Engineer: The target is ribosomal protein uL18 from Pseudomonas aeruginosa: MSVKKETRLRRARKARLKMRELETVRLCVYRSSQHIYAQVIAADGGKVLASASTLDKDLREGATGNIDAAKKVGQLVAERAKAAGVTQVAFDRSGFKYHGRVKALADAAREGGLEF

The starting minibinder has 94 residues: GPDFENMSAQEIVDLIEEIMDEIKAAGRFNADRLFDATEAQINYIDRHPDNKALEERAIELIQELSQAGIEDSAEAAYDTLQKQRDLFEAAAAQ

A model of the two together, with the target as the first chain:
């Protein structure tokens, strides 16, 4: 386990704690090599307001580790968040860089009507 | 802190048991902790592509856990975590 990997995880926790202090709804994203997972979490962390991922049956039928799949997840999580009455979120990228699939998900979520 | 990207099956069991204990003590779940469990499991199945049965069952339970979080049901979240714990206990024994 490298020092750089530990630094990402520590940054992710620090960012999460800071966002909870700001009492904002969070769009949280995790990605692995083959999947991307998004959750909208209430400000106090006590409820999941919406979720979407490449683990969903409709999204698993095709390739899951690419930009197009990330866009679909972003669009879907935005639709579900709005159905739950949420439009304003803080984007919690869990310490990942804002590029590639993470950026694609975020861009699609904005196009779907989430504000961040 | 924990390295969710490289957890062994036993370390995932330990994480899940910790979260189950937190739910029992508080009478409610913490969505960030459900997210932690989900992250660790997704990373594990990605690293073990040969084990399709594990992957399929883990995916099913991750979706069940997400639904329990949306329904705001500590009981459903706890029950799903228990199934996840059992799944990864079996994987750890292999």
């Amino acid at each position: 386990m490298s020092v750089k990997k530990e630094t990402r995880l520590r940054r992710a926790r620090k960012a999460r704690l800071k966002m909870r202090e700001l009492e904002t709804v969070r769009l949280c994203v995790y990605r692995s090599s083959q999947h991307i997972y998004a959750q909208v979490i209430a400000a106090d962390g006590g409820k999941v307001l919406a979720s979407a991922s490449t683990l969903d049956k409709d999204l698993r039928e095709g390739a899951t580790g690419n930009i197009d799949a990330a866009k679909k997840v972003g669009q879907l999580v935005a639709e579900r968040a709005k159905a739950a009455g949420v439009t304003q979120v803080a984007f919690d990228r869990s310490g990942f860089k804002y590029h590639g699939r993470v950026k694609a998900l975020a861009d699609a979520a904005r196009e779907g009507g989430l504000e961040f | 802190g924990p390295d969710f990207e490289n957890m062994s099956a036993q370390e995932i069991v330990d994480l899940i048991e910790e979260i189950m204990d937190e739910i029992k003590a508080a009478g409610r779940f913490n969505a960030d902790r459900l997210f932690d469990a989900t992250e660790a499991q997704i990373n594990y199945i990605d690293r073990h592509p040969d084990n399709k049965a594990l992957e399929e069952r883990a995916i099913e339970l991750i979706q069940e856990l997400s639904q329990a979080g949306i329904e705001d049901s500590a009981e459903a979240a706890y029950d799903t975590l228990q199934k996840q714990r059992d799944l990864f206990e079996a994987a750890a024994a292999q």

Where does it sit?

Analyst: Its second and third helices lie across the target's strands and neighbouring loops. Binder Phe35 rests among target Cys28, Tyr30, Tyr37 and Gln39, while binder Asp32 pairs with target arginines. All structures and outcomes here are computed predictions, untested by experiment. From here on, residues are the binder's unless marked as the target's.

Engineer: Would Ala31→Met, Phe35→Ile and Ser66→Tyr hurt its grip?

Analyst: Yes, predicted binding weakens sharply, so the start remains our baseline, the best design so far. Originally Ala31 nestles against target Ile41, and Ser66 hydrogen-bonds to target Ser51. The variant cannot be placed reliably, leaving the culprit unclear.

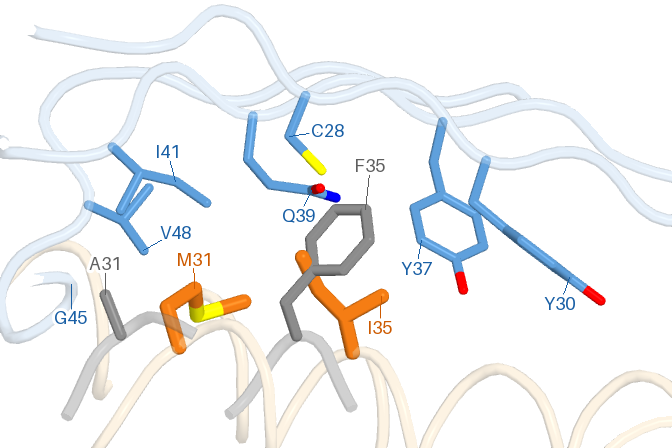
Phe35→Ile and Ala31→Met near target Tyr37 and Ile41, with old side chains gray, new ones orange and target residues blue. Here and below, any dashes link polar atoms that lie close in one sampled model; only those that persist from model to model count as bonds in the text.

Engineer: Should I worry that Asn6→Glu, Phe29→Ser and Asp46→Gln might wreck binding?

Analyst: Binding is predicted to worsen, so the baseline stays. Phe29 lies against target Gly46 and Lys47, whereas serine offers only a backbone hydrogen bond. Gln46 adds bonds to target Ser33 and His35, apparently without making up for the losses.

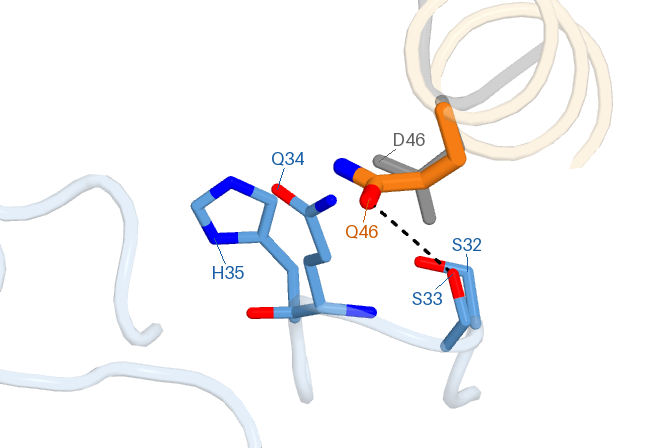
Asp46→Gln beside target Ser32, Ser33, Gln34 and His35.

Engineer: Might Asn30→Ile, Ala31→Tyr and Ile59→Gln make a weaker binder?

Analyst: Yes, far weaker in prediction, with no dependable placement. Tyrosine may crowd alanine's spot beside target Ile41, and glutamine may suit target Leu55 less than the greasy Ile59 does.

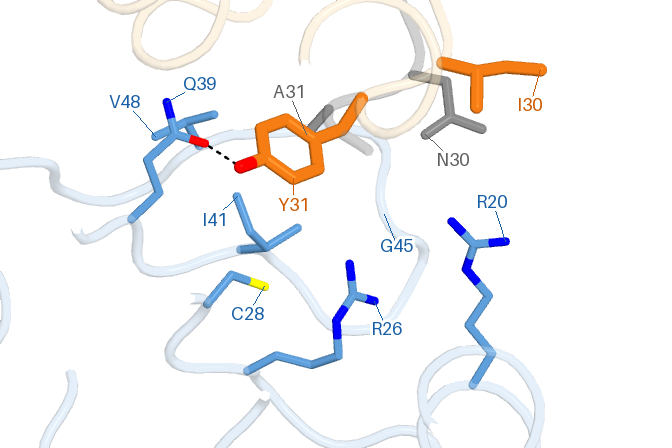
Ala31→Tyr and Asn30→Ile near target Arg20, Ile41 and Gly45.

Engineer: Are Asp32→Tyr, Gln63→His and Ser66→Thr an upgrade?

Analyst: Yes, a large predicted upgrade, and all enter the baseline. Position 32 trades salt bridges for packing against target Arg26, Cys28, Ile41 and Gly45, plus a hydrogen bond to target Ala42's backbone. A ring with a polar tip plausibly suits that partly greasy patch. His63 leans on target Leu55, and Thr66 bonds to target Tyr37, so credit may be shared.

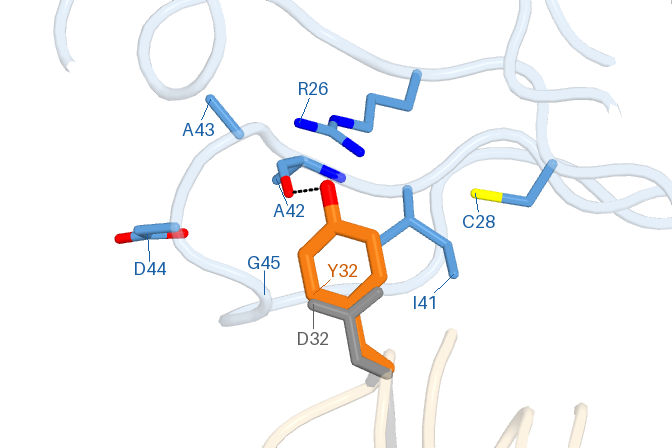
Asp32→Tyr among target Arg26, Cys28, Ile41 and Ala42.

Engineer: Explain what Phe29→Pro, Tyr32→Asp and Gly69→Ala do.

Analyst: They greatly impair modelled binding. Asp32 recovers salt bridges to target Arg20 and Arg26 but forfeits the ring's packing. Pro29 only grazes target Gly46, and Ala69 touches target Val48 without glycine's backbone hydrogen bond.

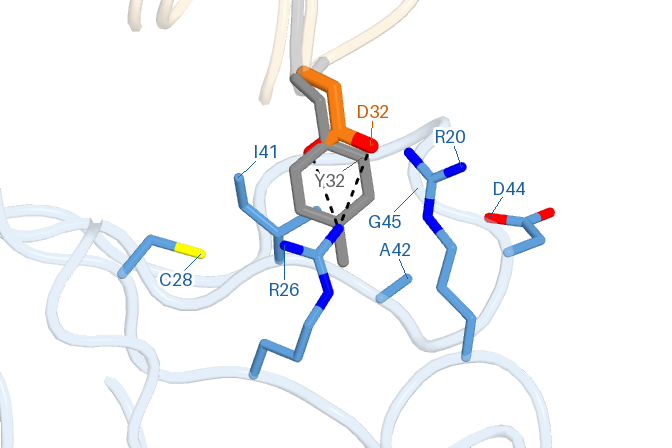
Tyr32→Asp near target Arg20, Arg26 and Ile41.

Engineer: Would Tyr32→Val, Phe35→Tyr and Ile70→Ser loosen the grip?

Analyst: Yes, severely, in a prediction that finds no convincing bound arrangement. Valine lacks Tyr32's reach, and serine removes the hydrocarbon that Ile70 sets against target Val48. Either could matter, and this round cannot judge Tyr35 separately.

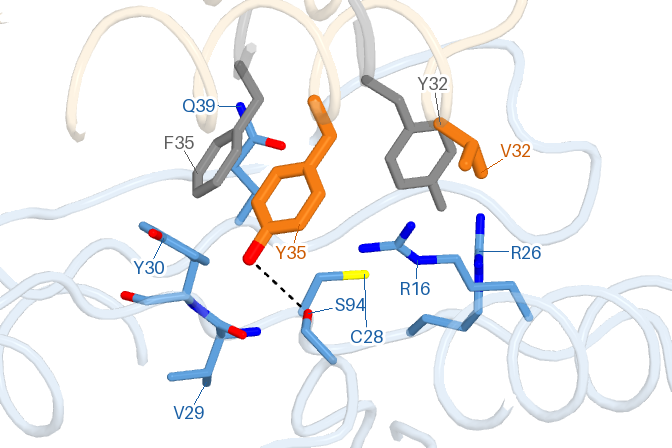
Phe35→Tyr and Tyr32→Val near target Arg26, Cys28 and Tyr30.

Engineer: I'm worried about Phe29→Val, Glu39→Lys and Glu55→Ile. Should I be?

Analyst: No, they are expected to enhance binding, and all carry forward. The contacts don't explain why. Val29 merely brushes the target loop, Ile55 has no lasting partner, and Lys39 keeps the packing on target Tyr30 while approaching the like-charged target Arg16.

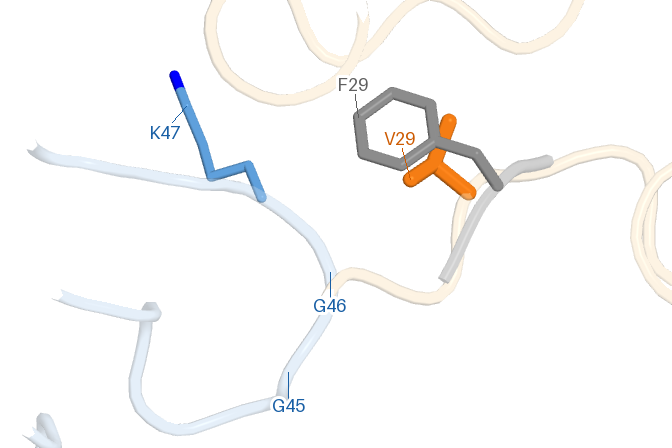
Phe29→Val beside target Gly45, Gly46 and Lys47.

Engineer: I wonder whether Phe35→Tyr, Ile62→Glu and Asp72→Asn weaken the binder.

Analyst: It is predicted to be about equivalent, so the baseline stands. Tyr35 retains much of the ring's packing and adds hydrogen bonds to the target backbone. Glu62 still lies against target Tyr37 and Leu55, and Asn72 against target Lys47. Tyrosine thus seems tolerable at 35, at least in this company.

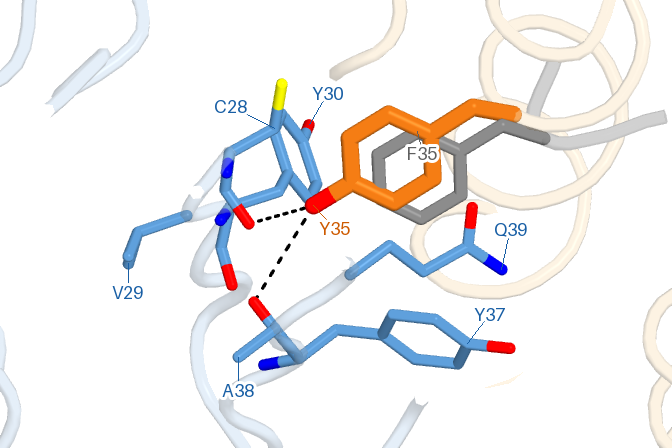
Phe35→Tyr among target Cys28, Tyr30, Tyr37 and Gln39.

Engineer: Is Glu5→Tyr with Ala31→Asn and Lys39→Met an upgrade?

Analyst: No, a predicted downgrade. Tyr5 gives up salt bridges to target Lys5 and Arg8 and settles on target Tyr30, which Met39 also touches. Asn31 gains bonds to the target loop's backbone, though burying a polar amide may cost more than they return.

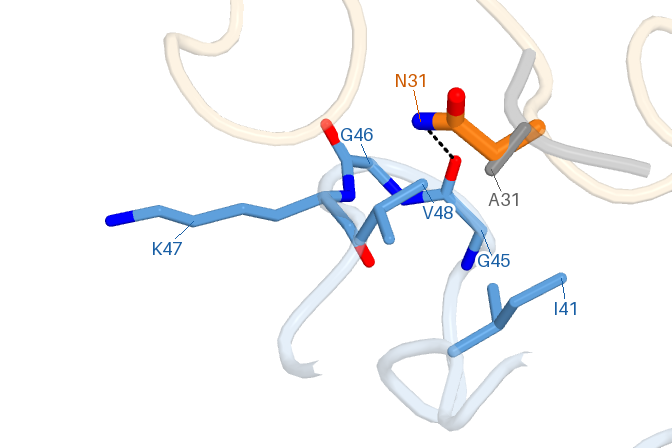
Ala31→Asn near target Ile41, Gly45 and Gly46.

Engineer: What do Asn43→Asp, His63→Asn and Asp72→Gly do to binding?

Analyst: They enhance it in the prediction and join the baseline. Yet each loosens its own contact, with target Tyr30, Leu55 and Lys47 respectively. The benefit may be indirect: Glu5 now bonds to target Tyr30, Val29 settles on target Gly46, and Tyr32 regains a lapsed bond to target Ala42.

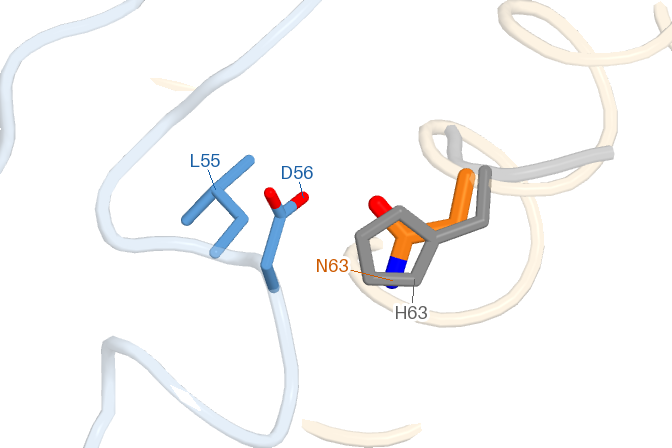
His63→Asn beside target Leu55 and Asp56.

Engineer: Would Asn30→Gln, Tyr32→Glu and Asp46→Tyr hurt the grip?

Analyst: Yes, computed binding falls steeply, and the binder's placement becomes uncertain. Glutamate probably cannot replace Tyr32's broad ring, while bulky Tyr46 may disrupt aspartate's hydrogen bonds to target Ser32, Ser33 and Gln34.

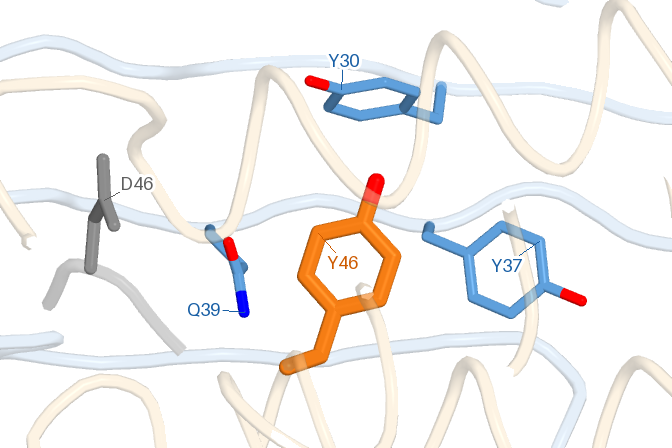
Asp46→Tyr, with the old binder laid onto the new pose and target Tyr30, Tyr37 and Gln39 drawn.

Engineer: Should Val29→Asn, Ala31→Leu and Gly72→Asn worry me?

Analyst: Yes, binding is predicted to worsen greatly. Leu31 touches more of the target loop, but Asn29 hardly reaches it, and Tyr32 loses target Cys28 and Ala42. Position 72 stays peripheral. Every enlargement of Ala31 so far accompanies a decline, suggesting limited room, though none comes alone.

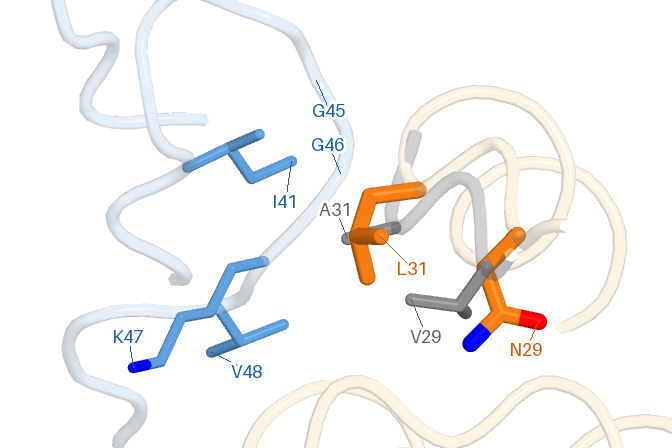
Ala31→Leu and Val29→Asn near target Ile41, Gly46 and Val48.

Engineer: Could you tell me whether Val29→Ser, Lys39→Leu and Ile59→Arg make it weaker?

Analyst: Yes, much weaker as modelled. Ile59 rests on target Leu55 and Arg60; arginine loses that packing and brings a positive charge near the latter, probably repelling it. Ser29 slips off target Gly46, while Leu39 keeps target Tyr30.

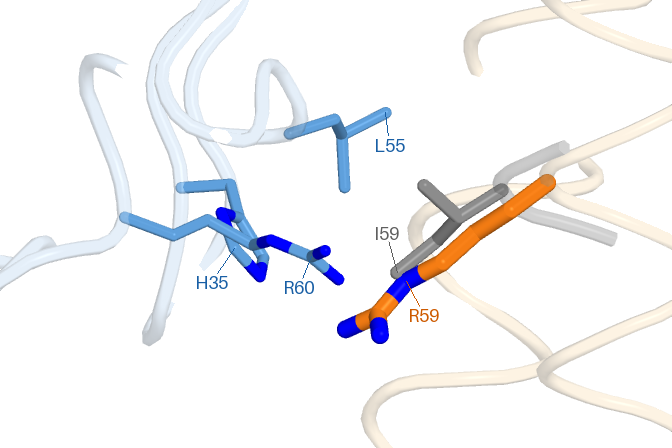
Ile59→Arg near target His35, Leu55 and Arg60.

Engineer: Do Gly1→Asp, Thr38→Val and Thr66→Met amount to an upgrade?

Analyst: No, a large predicted downgrade, despite Asp1's new salt bridge to target Arg11. Val38 still meets target Tyr37, but Met66 replaces a hydrogen bond to that residue with wider packing. Its length may shift the binder, since Val29 and Tyr32 also lose contacts.

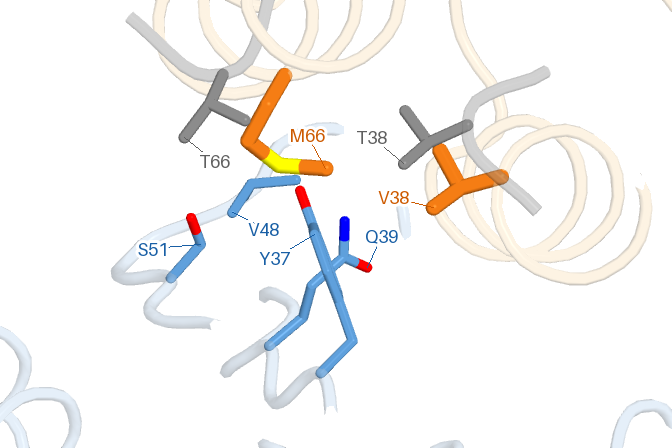
Thr66→Met and Thr38→Val near target Tyr37, Gln39, Val48 and Ser51.

Engineer: Explain the effect of Val29→Ile, Tyr32→Thr and Asp36→Glu.

Analyst: They impair predicted binding. Ile29 preserves the contact with target Gly46, and Glu36 only skims target arginines. The likeliest cause is Thr32, which offers a hydrogen bond to target Arg26 in place of tyrosine's extensive packing.

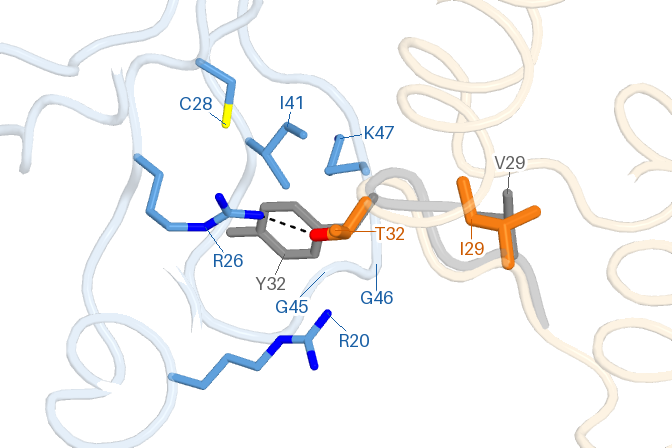
Tyr32→Thr and Val29→Ile near target Arg26, Ile41 and Gly46.

Engineer: Would Val29→Pro, Phe35→Leu and Lys39→Phe hurt its hold?

Analyst: Yes, the modelled hold is far weaker. Leu35 misses target Val29 and Tyr30, which the ring reaches, and Pro29 eases away from target Gly46. Phe39 adds contact with target Tyr37, seemingly too little to compensate.

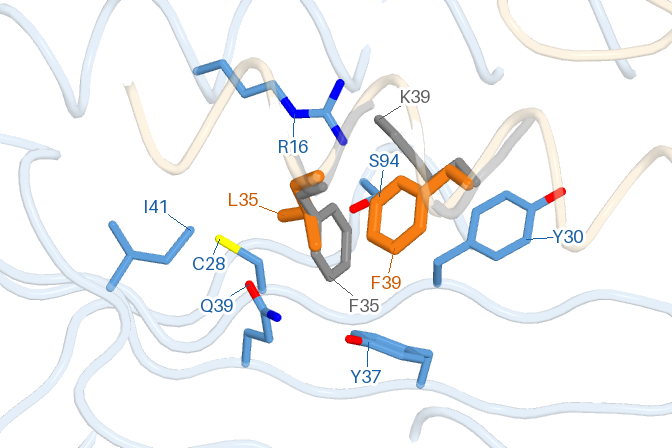
Phe35→Leu and Lys39→Phe near target Cys28, Tyr30 and Tyr37.

Engineer: Which design is best overall?

Analyst: The one carrying Phe29→Val, Asp32→Tyr, Glu39→Lys, Asn43→Asp, Glu55→Ile, Gln63→Asn, Ser66→Thr and Asp72→Gly. It ranks far above the start, with a confidently predicted interface.

Its sequence is: GPDFENMSAQEIVDLIEEIMDEIKAAGRVNAYRLFDATKAQIDYIDRHPDNKALIERAIELINELTQAGIEGSAEAAYDTLQKQRDLFEAAAAQ

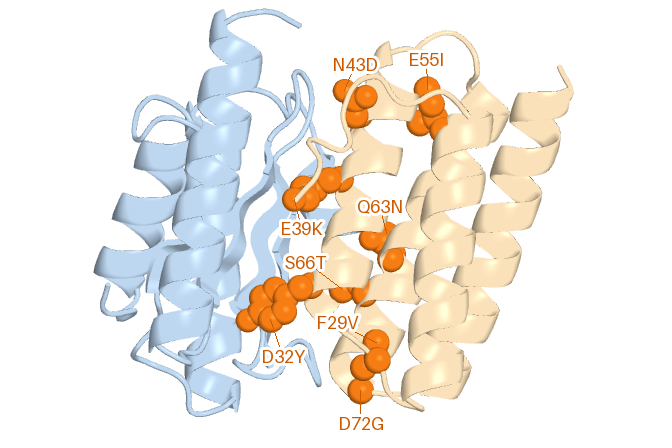
The final complex, with the target pale blue, the binder pale orange and side chains that differ from the start as orange spheres.

Engineer: So what does this target want from a binder?

Analyst: The swaps come in groups, so individual preferences are inferences. The predictions favor aromatic rings over the target's strands: tyrosine at 32, packing on target Ile41 and bonding to nearby backbone, and phenylalanine, or perhaps tyrosine, at 35.

Around them, they favor small Ala31 and Gly69 where the backbones meet, Asp46 for the target's serine-bearing loop, and compact Thr66 bonding to target Tyr37. Isoleucines at 42, 59 and 62 cover target Leu55, and Ile70 covers target Val48.

They disfavor bulk at 31 or 66, losing either ring, proline at 29, and a positive charge at 59 facing target Arg60. Extra contacts elsewhere seem a poor trade when Tyr32 loses its seat.